Student: The target is bacterial ferrous iron transport protein A: MIFRSNRVASDAHRQHEINCTSLCCAKSGQKLCVRELCGAEMECAKLRELGVREGANITVLRHGSPILIGIDGARFGIGQGAATNVLCDIVQADSR

The starting nanobody, numbered sequentially along its chain, is: EVQLVESGGGLVQPGGSLRLSCAASGRTSSIGTVGWFRQAPGKGRELVASIILRFGIMYYPDSVEGRFTISRDNAKRMVYLQMNSLRAEDTAVYYCAASTSDSYRTTYDYWGQGTQVTVSS

A model of the two together, with the target as the first chain:
């Protein structure tokens, strides 16, 4: 009788959503992977020009308004409105 | 058609803070990006911060090591540079500059007269 792991995929999916954050709520020192850009199309296009796109790795250098991030050796301040529309997965710090 | 006036420069001790201001006048609706530059004696101009006004996106080179913050006040048509943890190497004339482009990698067409910042004990 193999009753045990039927719900693992659903629970993993819910845990993955619990382990995400919008960029505006991220804390200093966190490493993030961009999951989704949810804002207006022009704002998203500008963010992608900076390298803030799905799958990008970013480091939160200073939380706040604006939030300061590092990406590919450059530093950017992202205003709170735009940062709210960037959904990220939190990357474990010990994997670095 | 765009005029920029810097203020807030002066003498400050190492480790101190200073806030520069840039007042914009004229056809300010055409301004897309504002940058702060510095020029130390015998050196070229160096960008230290910029802001793309429409999107509120700021850029900082690694050379300022997170010690500088650009900000704006839309109602007053002002852009600011907050400089913290100042060092002797930060001694320079600081310029406010503006571009009609919405890009942190732009050339700047309008320049202020500059304001002297001196970091000395």
């Amino acid at each position: 009788m193999i009753f045990r792991s039927n719900r693992v995929a659903s629970d993993a999916h819910r845990q993955h959503e619990i382990n995400c954050t919008s960029l505006c709520c991220a804390k200093s020192g966190q490493k993030l992977c961009v999951r989704e850009l949810c804002g207006a199309e022009m704002e998203c296009a500008k963010l992608r020009e900076l390298g803030v796109r799905e799958g990008a790795n970013i480091t939160v250098l200073r939380h706040g308004s604006p939030i300061l991030i590092g990406i590919d050796g450059a530093r950017f301040g992202i205003g709170q409105g735009a940062a709210t529309n960037v959904l990220c997965d939190i990357v474990q710090a010990d994997s670095r | 058609e765009v005029q920029l006036v810097e203020s807030g420069g002066g003498l400050v001790q190492p480790g101190g803070s200073l806030r520069l201001s840039c007042a914009a006048s004229g056809r300010t609706s055409s301004i897309g990006t504002v940058g702060w530059f510095r020029q130390a004696p015998g050196k070229g101009r160096e960008l230290v911060a910029s802001i793309i006004l429409r999107f509120g996106i700021m850029y900082y080179p690694d050379s300022v090591e997170g010690r500088f913050t650009i900000s704006r006040d839309n109602a007053k048509r002002m852009v600011y540079l907050q400089m913290n943890s100042l060092r002797a190497e930060d001694t320079a004339v600081y310029y406010c500059a503006a571009s009609t482009s919405d890009s942190y990698r732009t050339t700047y067409d309008y320049w202020g007269q500059g304001t002297q910042v001196t970091v000395s004990s």

Tutor: Every structure and effect on binding here is a presumably sensible estimate from a prediction model, and none is measured.

Student: What does R54W+Y59Q, in the binder's CDR2, do?

Tutor: Predicted affinity is much lower. Binder R54 only grazes target M42, while Y59 rests against F76 on a target strand, and the mutant has no reliable placement. Losing that aromatic pairing is a plausible cause, though the two changes are not separated. The starting sequence remains the working design.

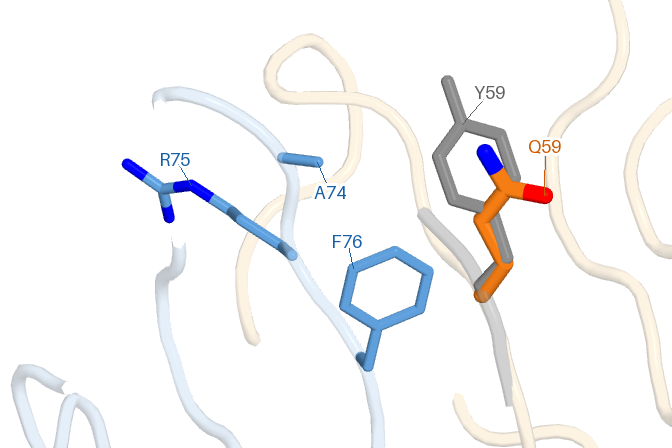
Y59Q beside target A74, R75 and F76, with the old side chain gray, the new one orange and target residues blue. Throughout, dashed lines are the polar contacts of just the one model drawn; the text follows the consensus of the predictions, so the two can differ.

Student: What about I52W+F55E, also in CDR2?

Tutor: The predicted effect is positive, and this becomes the working design. Binder I52 has no steady contact, whereas W52 lies against K46 on a target helix. F55 touches target M42, E43 and K46; E55 gives up M42 but forms a salt bridge with K46. A lysine can suit both newcomers, offering a hydrocarbon stem and a charged tip. Elsewhere, binder I57 gains target L47, while binder D62 loses its salt bridge to target R75, among other shifts.

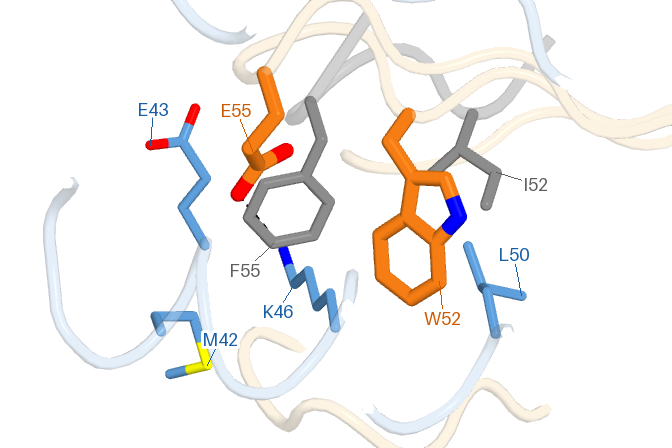
F55E and I52W with target M42, E43, K46 and L50.

Student: How does M58Y+Y59W fare, further along CDR2?

Tutor: It is predicted to weaken binding greatly. Binder M58 sits against target P66 and G77, with a hydrogen bond between its backbone and that of G77, and Y59 meets target A74 and F76. With larger rings at both positions, no dependable pose emerges. The bulk may keep the backbones from pairing.

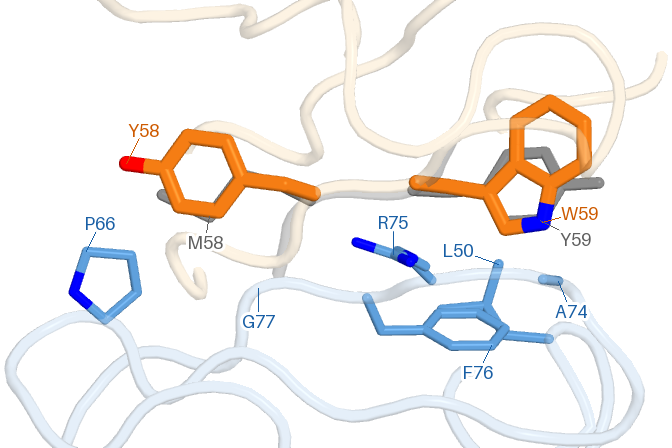
M58Y and Y59W with target L50, P66, A74, R75, F76 and G77.

Student: And W52I alone, restoring the original residue?

Tutor: Predicted affinity is lower, so W52 stays. Without the tryptophan against target K46, the binder's position becomes uncertain. This suggests that the broad ring contributes in this background, and that E55 alone does not account for the earlier gain.

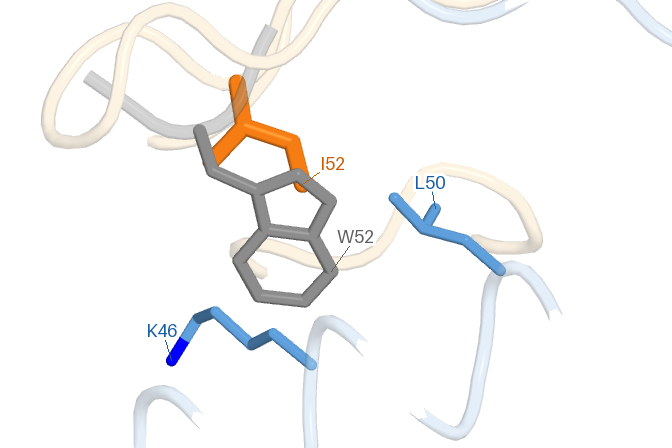
W52I near target K46 and L50.

Student: In CDR3, what comes of S103A+R105Y?

Tutor: A strongly negative predicted effect. Binder S103 just brushes target K46, and R105 just brushes target E49, yet the mutant cannot be placed with confidence. It removes a hydroxyl and a positive charge near the helix, but such faint contacts do not explain so large a loss.

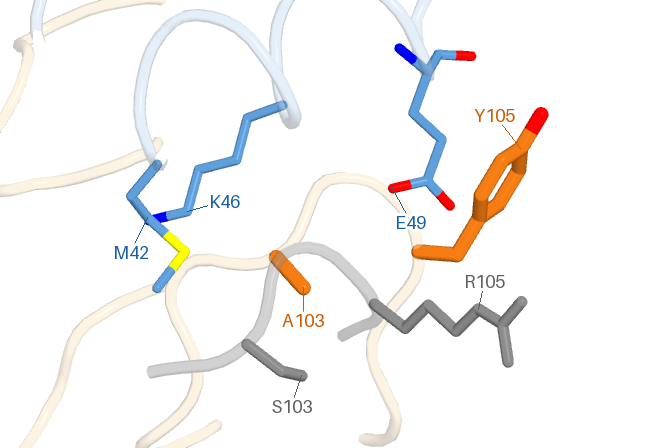
S103A and R105Y, laid onto the earlier design's pose, with target M42, K46 and E49.

Student: What does Y59N do by itself?

Tutor: It sharply lowers predicted affinity. The tyrosine covers target A74 and F76, and with asparagine there is no convincing pose. This single change shows that the position matters, presumably because a short polar amide cannot replace a ring on a nonpolar patch.

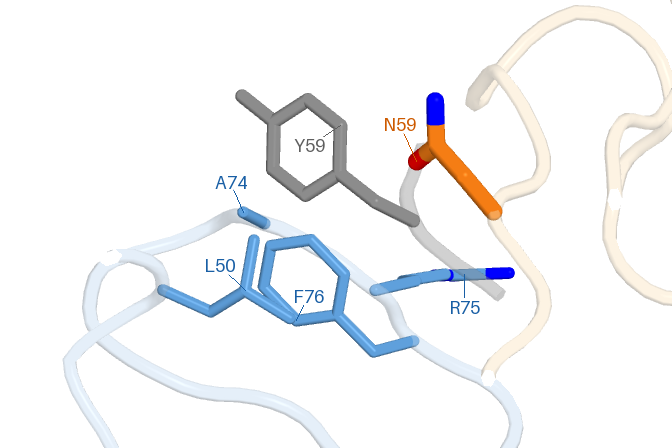
Y59N with target L50, A74, R75 and F76.

Student: Suppose both loops get an aromatic residue, with E55W+S103F?

Tutor: That is predicted to weaken binding. W55 touches target M42, E43 and K46 but cannot make the glutamate's salt bridge. F103 leans on K46, which the serine hardly reaches, and binder Y104 loses contact with target E49. The new packing apparently fails to repay the losses, though neither change can be blamed alone.

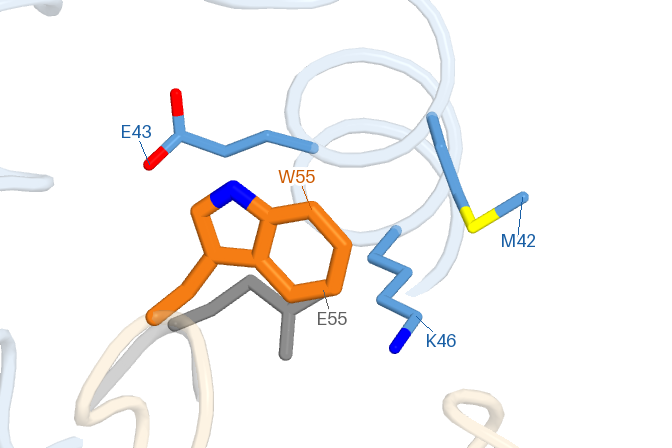
E55W with target M42, E43 and K46.

Student: How about M58V in CDR2?

Tutor: Predicted affinity falls a long way. Methionine lies across target P66 and G77, while the valine mutant finds no trustworthy pose. Valine is also hydrophobic and could in principle keep the backbone hydrogen bond, so methionine's reach and flexible, unbranched shape may be what counts.

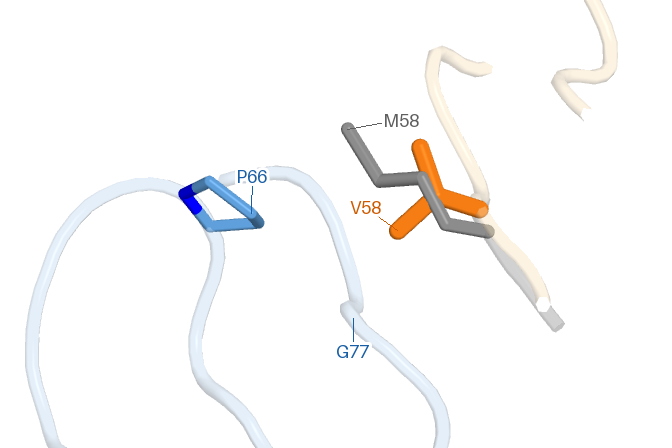
M58V next to target P66 and G77.

Student: And D102W in CDR3?

Tutor: The predicted effect is negative. The aspartate scarcely meets target M42, whereas W102 makes a hydrogen bond to target K46 involving backbone. The contacts do not explain the decline, although the large ring finds nothing on the target to rest against.

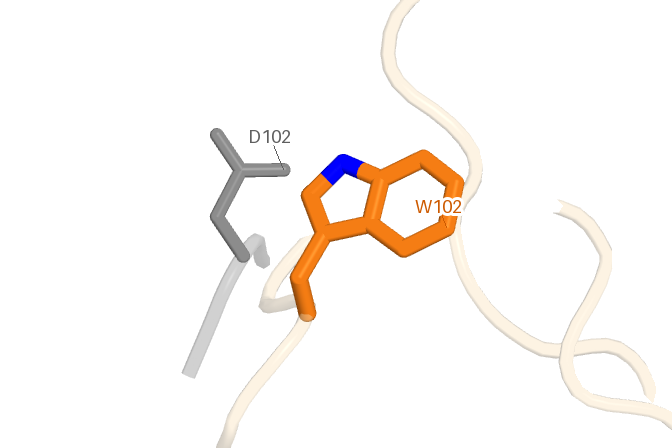
D102W, with no target residue close enough to be drawn.

Student: What happens with E55W+D102S?

Tutor: Predicted affinity is essentially unchanged, and the working design is kept. W55 lies against target M42 and E43 and lets go of K46, S102 has no stable contact, and binder Y104 again loses target E49. The E55 salt bridge therefore seems replaceable here, perhaps offset by the ring's packing or by the change at 102.

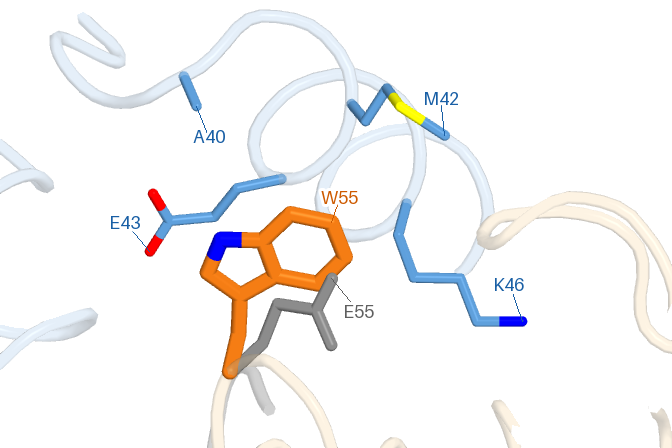
E55W with target A40, M42, E43 and K46.

Student: What is the result of Y59D+S103G?

Tutor: Binding is predicted to be far weaker, and the pose is unresolved. The binder loses its ring against target A74 and F76, along with a serine that skims target K46. Given Y59N, a charged aspartate at that nonpolar patch is the likelier culprit, though glycine may also loosen CDR3.

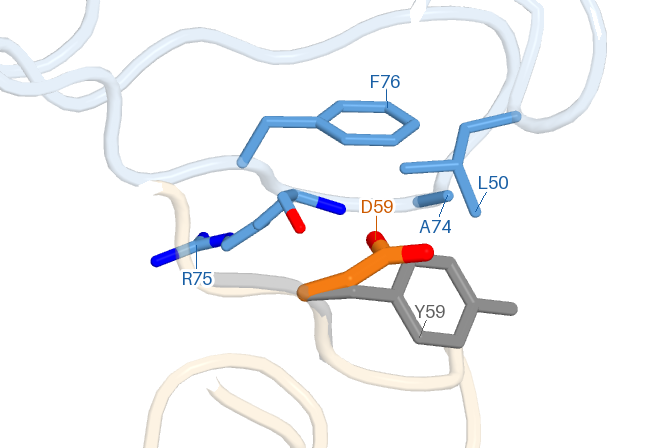
Y59D, laid onto the earlier design's pose, with target L50, A74, R75 and F76.

Student: What does G56D do in CDR2?

Tutor: It is predicted to strengthen binding, and D56 joins W52 and E55 in the working design. The glycine's backbone hydrogen bonds to the backbone of G79, in a target loop. Aspartate keeps that bond and also nestles against G79. No salt bridge appears, so the benefit may come from a closer fit or a less flexible CDR2.

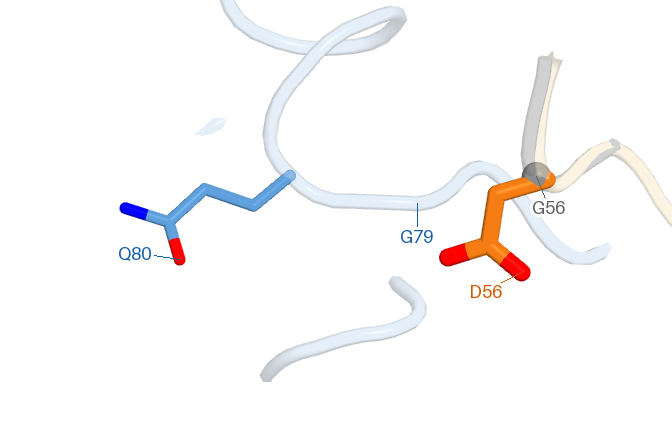
G56D beside target G79 and Q80.

Student: And D56R+I57L on that design?

Tutor: The predicted effect is strongly negative. R56 retains the backbone bond to target G79 but loses the packing there. Binder I57 touches target L47 and I78, and leucine keeps both and adds L50. The reversed charge or the altered branching could be responsible; the contacts do not settle which.

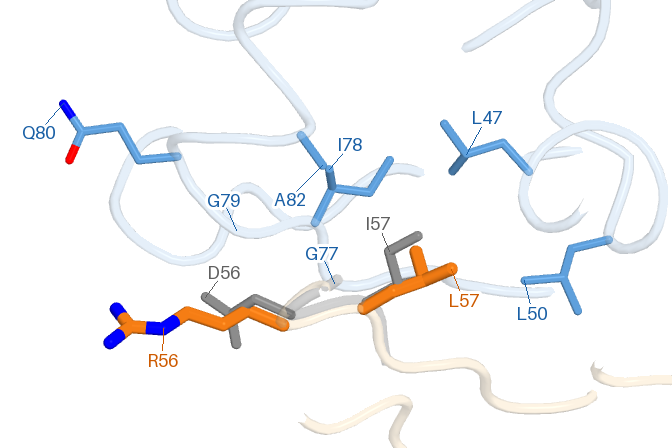
I57L and D56R with target L47, L50, G77, I78, G79, Q80 and A82.

Student: How does W52I+D102E turn out?

Tutor: Predicted affinity is higher, making this the working design. W52 rests on target K46 and L50, while I52 only grazes K46. Meanwhile D102, with no steady contact, gives way to a glutamate that lies along K46 and forms a salt bridge with it. Binder E55 regains its own bridge to K46, which had lapsed, and Y104 picks up target F76, although binder R54 now brings a like charge near K46. Since W52I alone is unfavorable in an earlier background, glutamate's extra reach probably drives the gain, but no mutant isolates it.

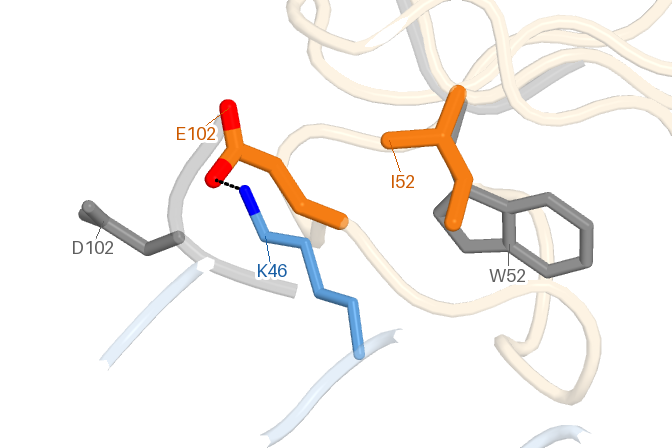
D102E and W52I around target K46, with the old binder laid onto the new pose.

Student: What about E55R+M58E in CDR2?

Tutor: That pair is predicted to weaken binding severely, leaving no credible pose. Arginine puts a positive charge where E55 pairs with target K46, and glutamate puts a negative one where M58 covers target P66 and G77. Either mismatch could plausibly disrupt the interface.

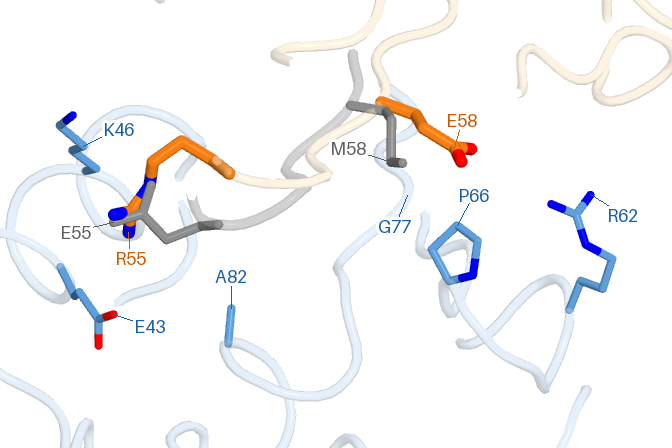
M58E and E55R with target E43, K46, R62, P66, G77 and A82.

Student: And Y104M in CDR3?

Tutor: Predicted affinity drops. The tyrosine spans E49 and L50 on the target's helix and F76 on its strand. Methionine holds only L50, though binder I52 gains contact with target K46. A broad ring seems better able to link the two surfaces.

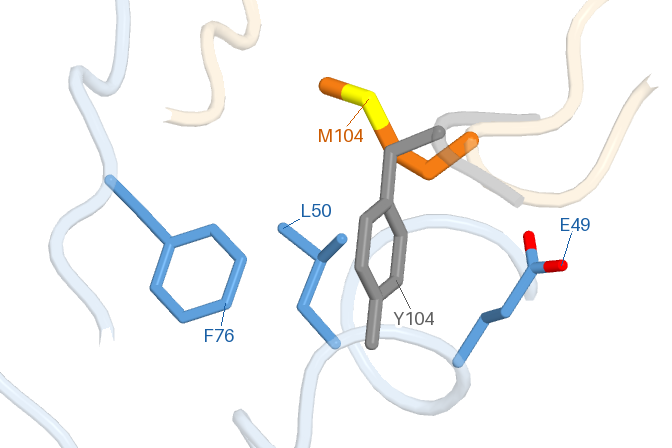
Y104M with target E49, L50 and F76.

Student: What does I57F do in CDR2?

Tutor: Its predicted effect is large and negative. Isoleucine fits against target L50 and I78; phenylalanine touches those plus K46, L47 and A82. Touching more residues need not mean fitting better, and the ring may crowd the space between helix and strand.

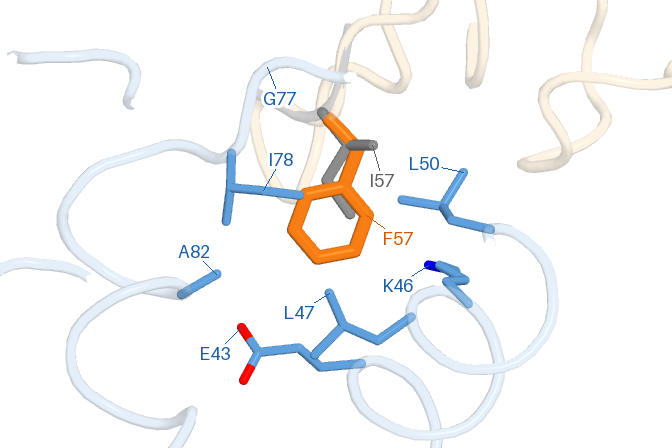
I57F with target E43, K46, L47, L50, G77, I78 and A82.

Student: How about I57Y+Y104M?

Tutor: Predicted affinity is far lower, and the binder has no well-defined position. I57 and Y104 both rest on target L50, so both sides of that hydrophobic contact are altered. The result agrees with I57F and Y104M separately, though each change's share is unknown.

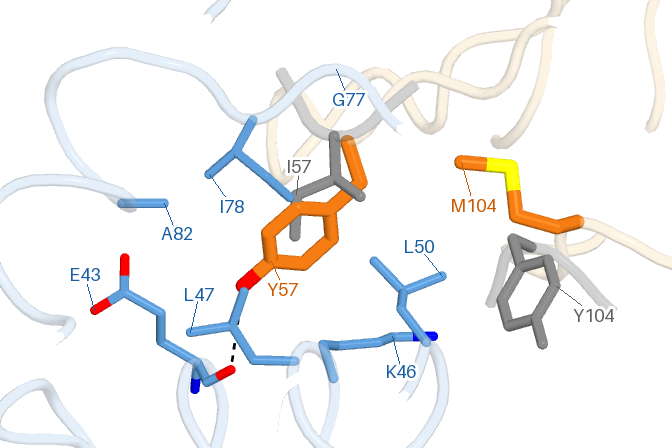
I57Y and Y104M with target E43, K46, L47, L50, G77, I78 and A82.

Student: And R105Q in CDR3?

Tutor: It is predicted to weaken binding, so R105 stays. Arginine and glutamine each make only glancing contact with target E49, which leaves the difference unexplained. A longer-range attraction between opposite charges may be lost.

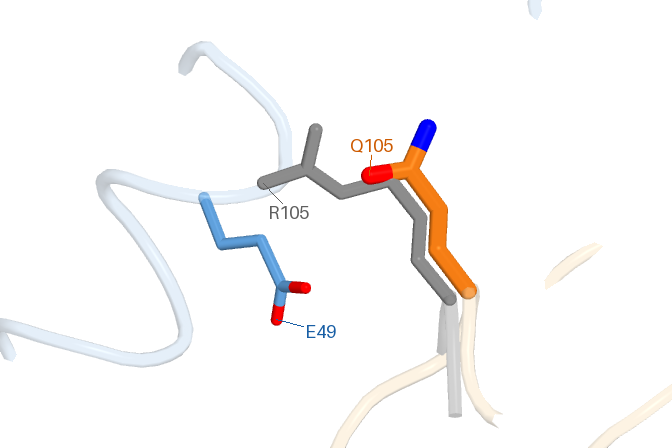
R105Q near target E49.

Student: Which design comes out best overall?

Tutor: The one carrying F55E+G56D+D102E, with position 52 back at isoleucine. Its predicted affinity is far higher than the starting design's, and its interface is modelled with confidence. The sequence is: EVQLVESGGGLVQPGGSLRLSCAASGRTSSIGTVGWFRQAPGKGRELVASIILREDIMYYPDSVEGRFTISRDNAKRMVYLQMNSLRAEDTAVYYCAASTSESYRTTYDYWGQGTQVTVSS

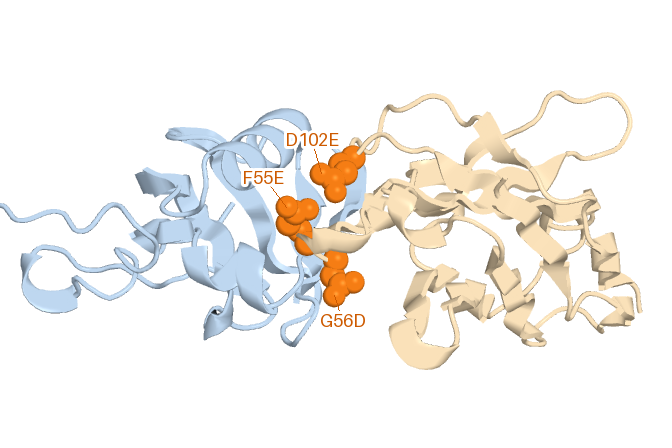
The whole final complex, with the target pale blue, the binder pale orange and the side chains that differ from the start as orange spheres.

Student: So what does this target want from a binder?

Tutor: The predictions favor backbone pairing along the target's strand and adjoining loop, with binder D56, M58 and framework Y60 hydrogen bonded to target G79, G77 and R75 respectively. Around that, they favor aspartate at 56 and nonpolar side chains of particular shapes: isoleucine at 57 against target L50 and I78, methionine at 58 over P66, and tyrosines at 59 and 104 against F76. On the helix, they favor glutamates at 55 and 102 that reach target K46, with binder S103 hydrogen bonding to target E49 and R105 nearby.

They disfavor small polar residues at 59, rings at 57, valine at 58, tryptophan at 102, and giving up the ring at 104 or the arginine at 105. Arginine at 55 or 56 also looks unfavorable, though each appears only alongside another change.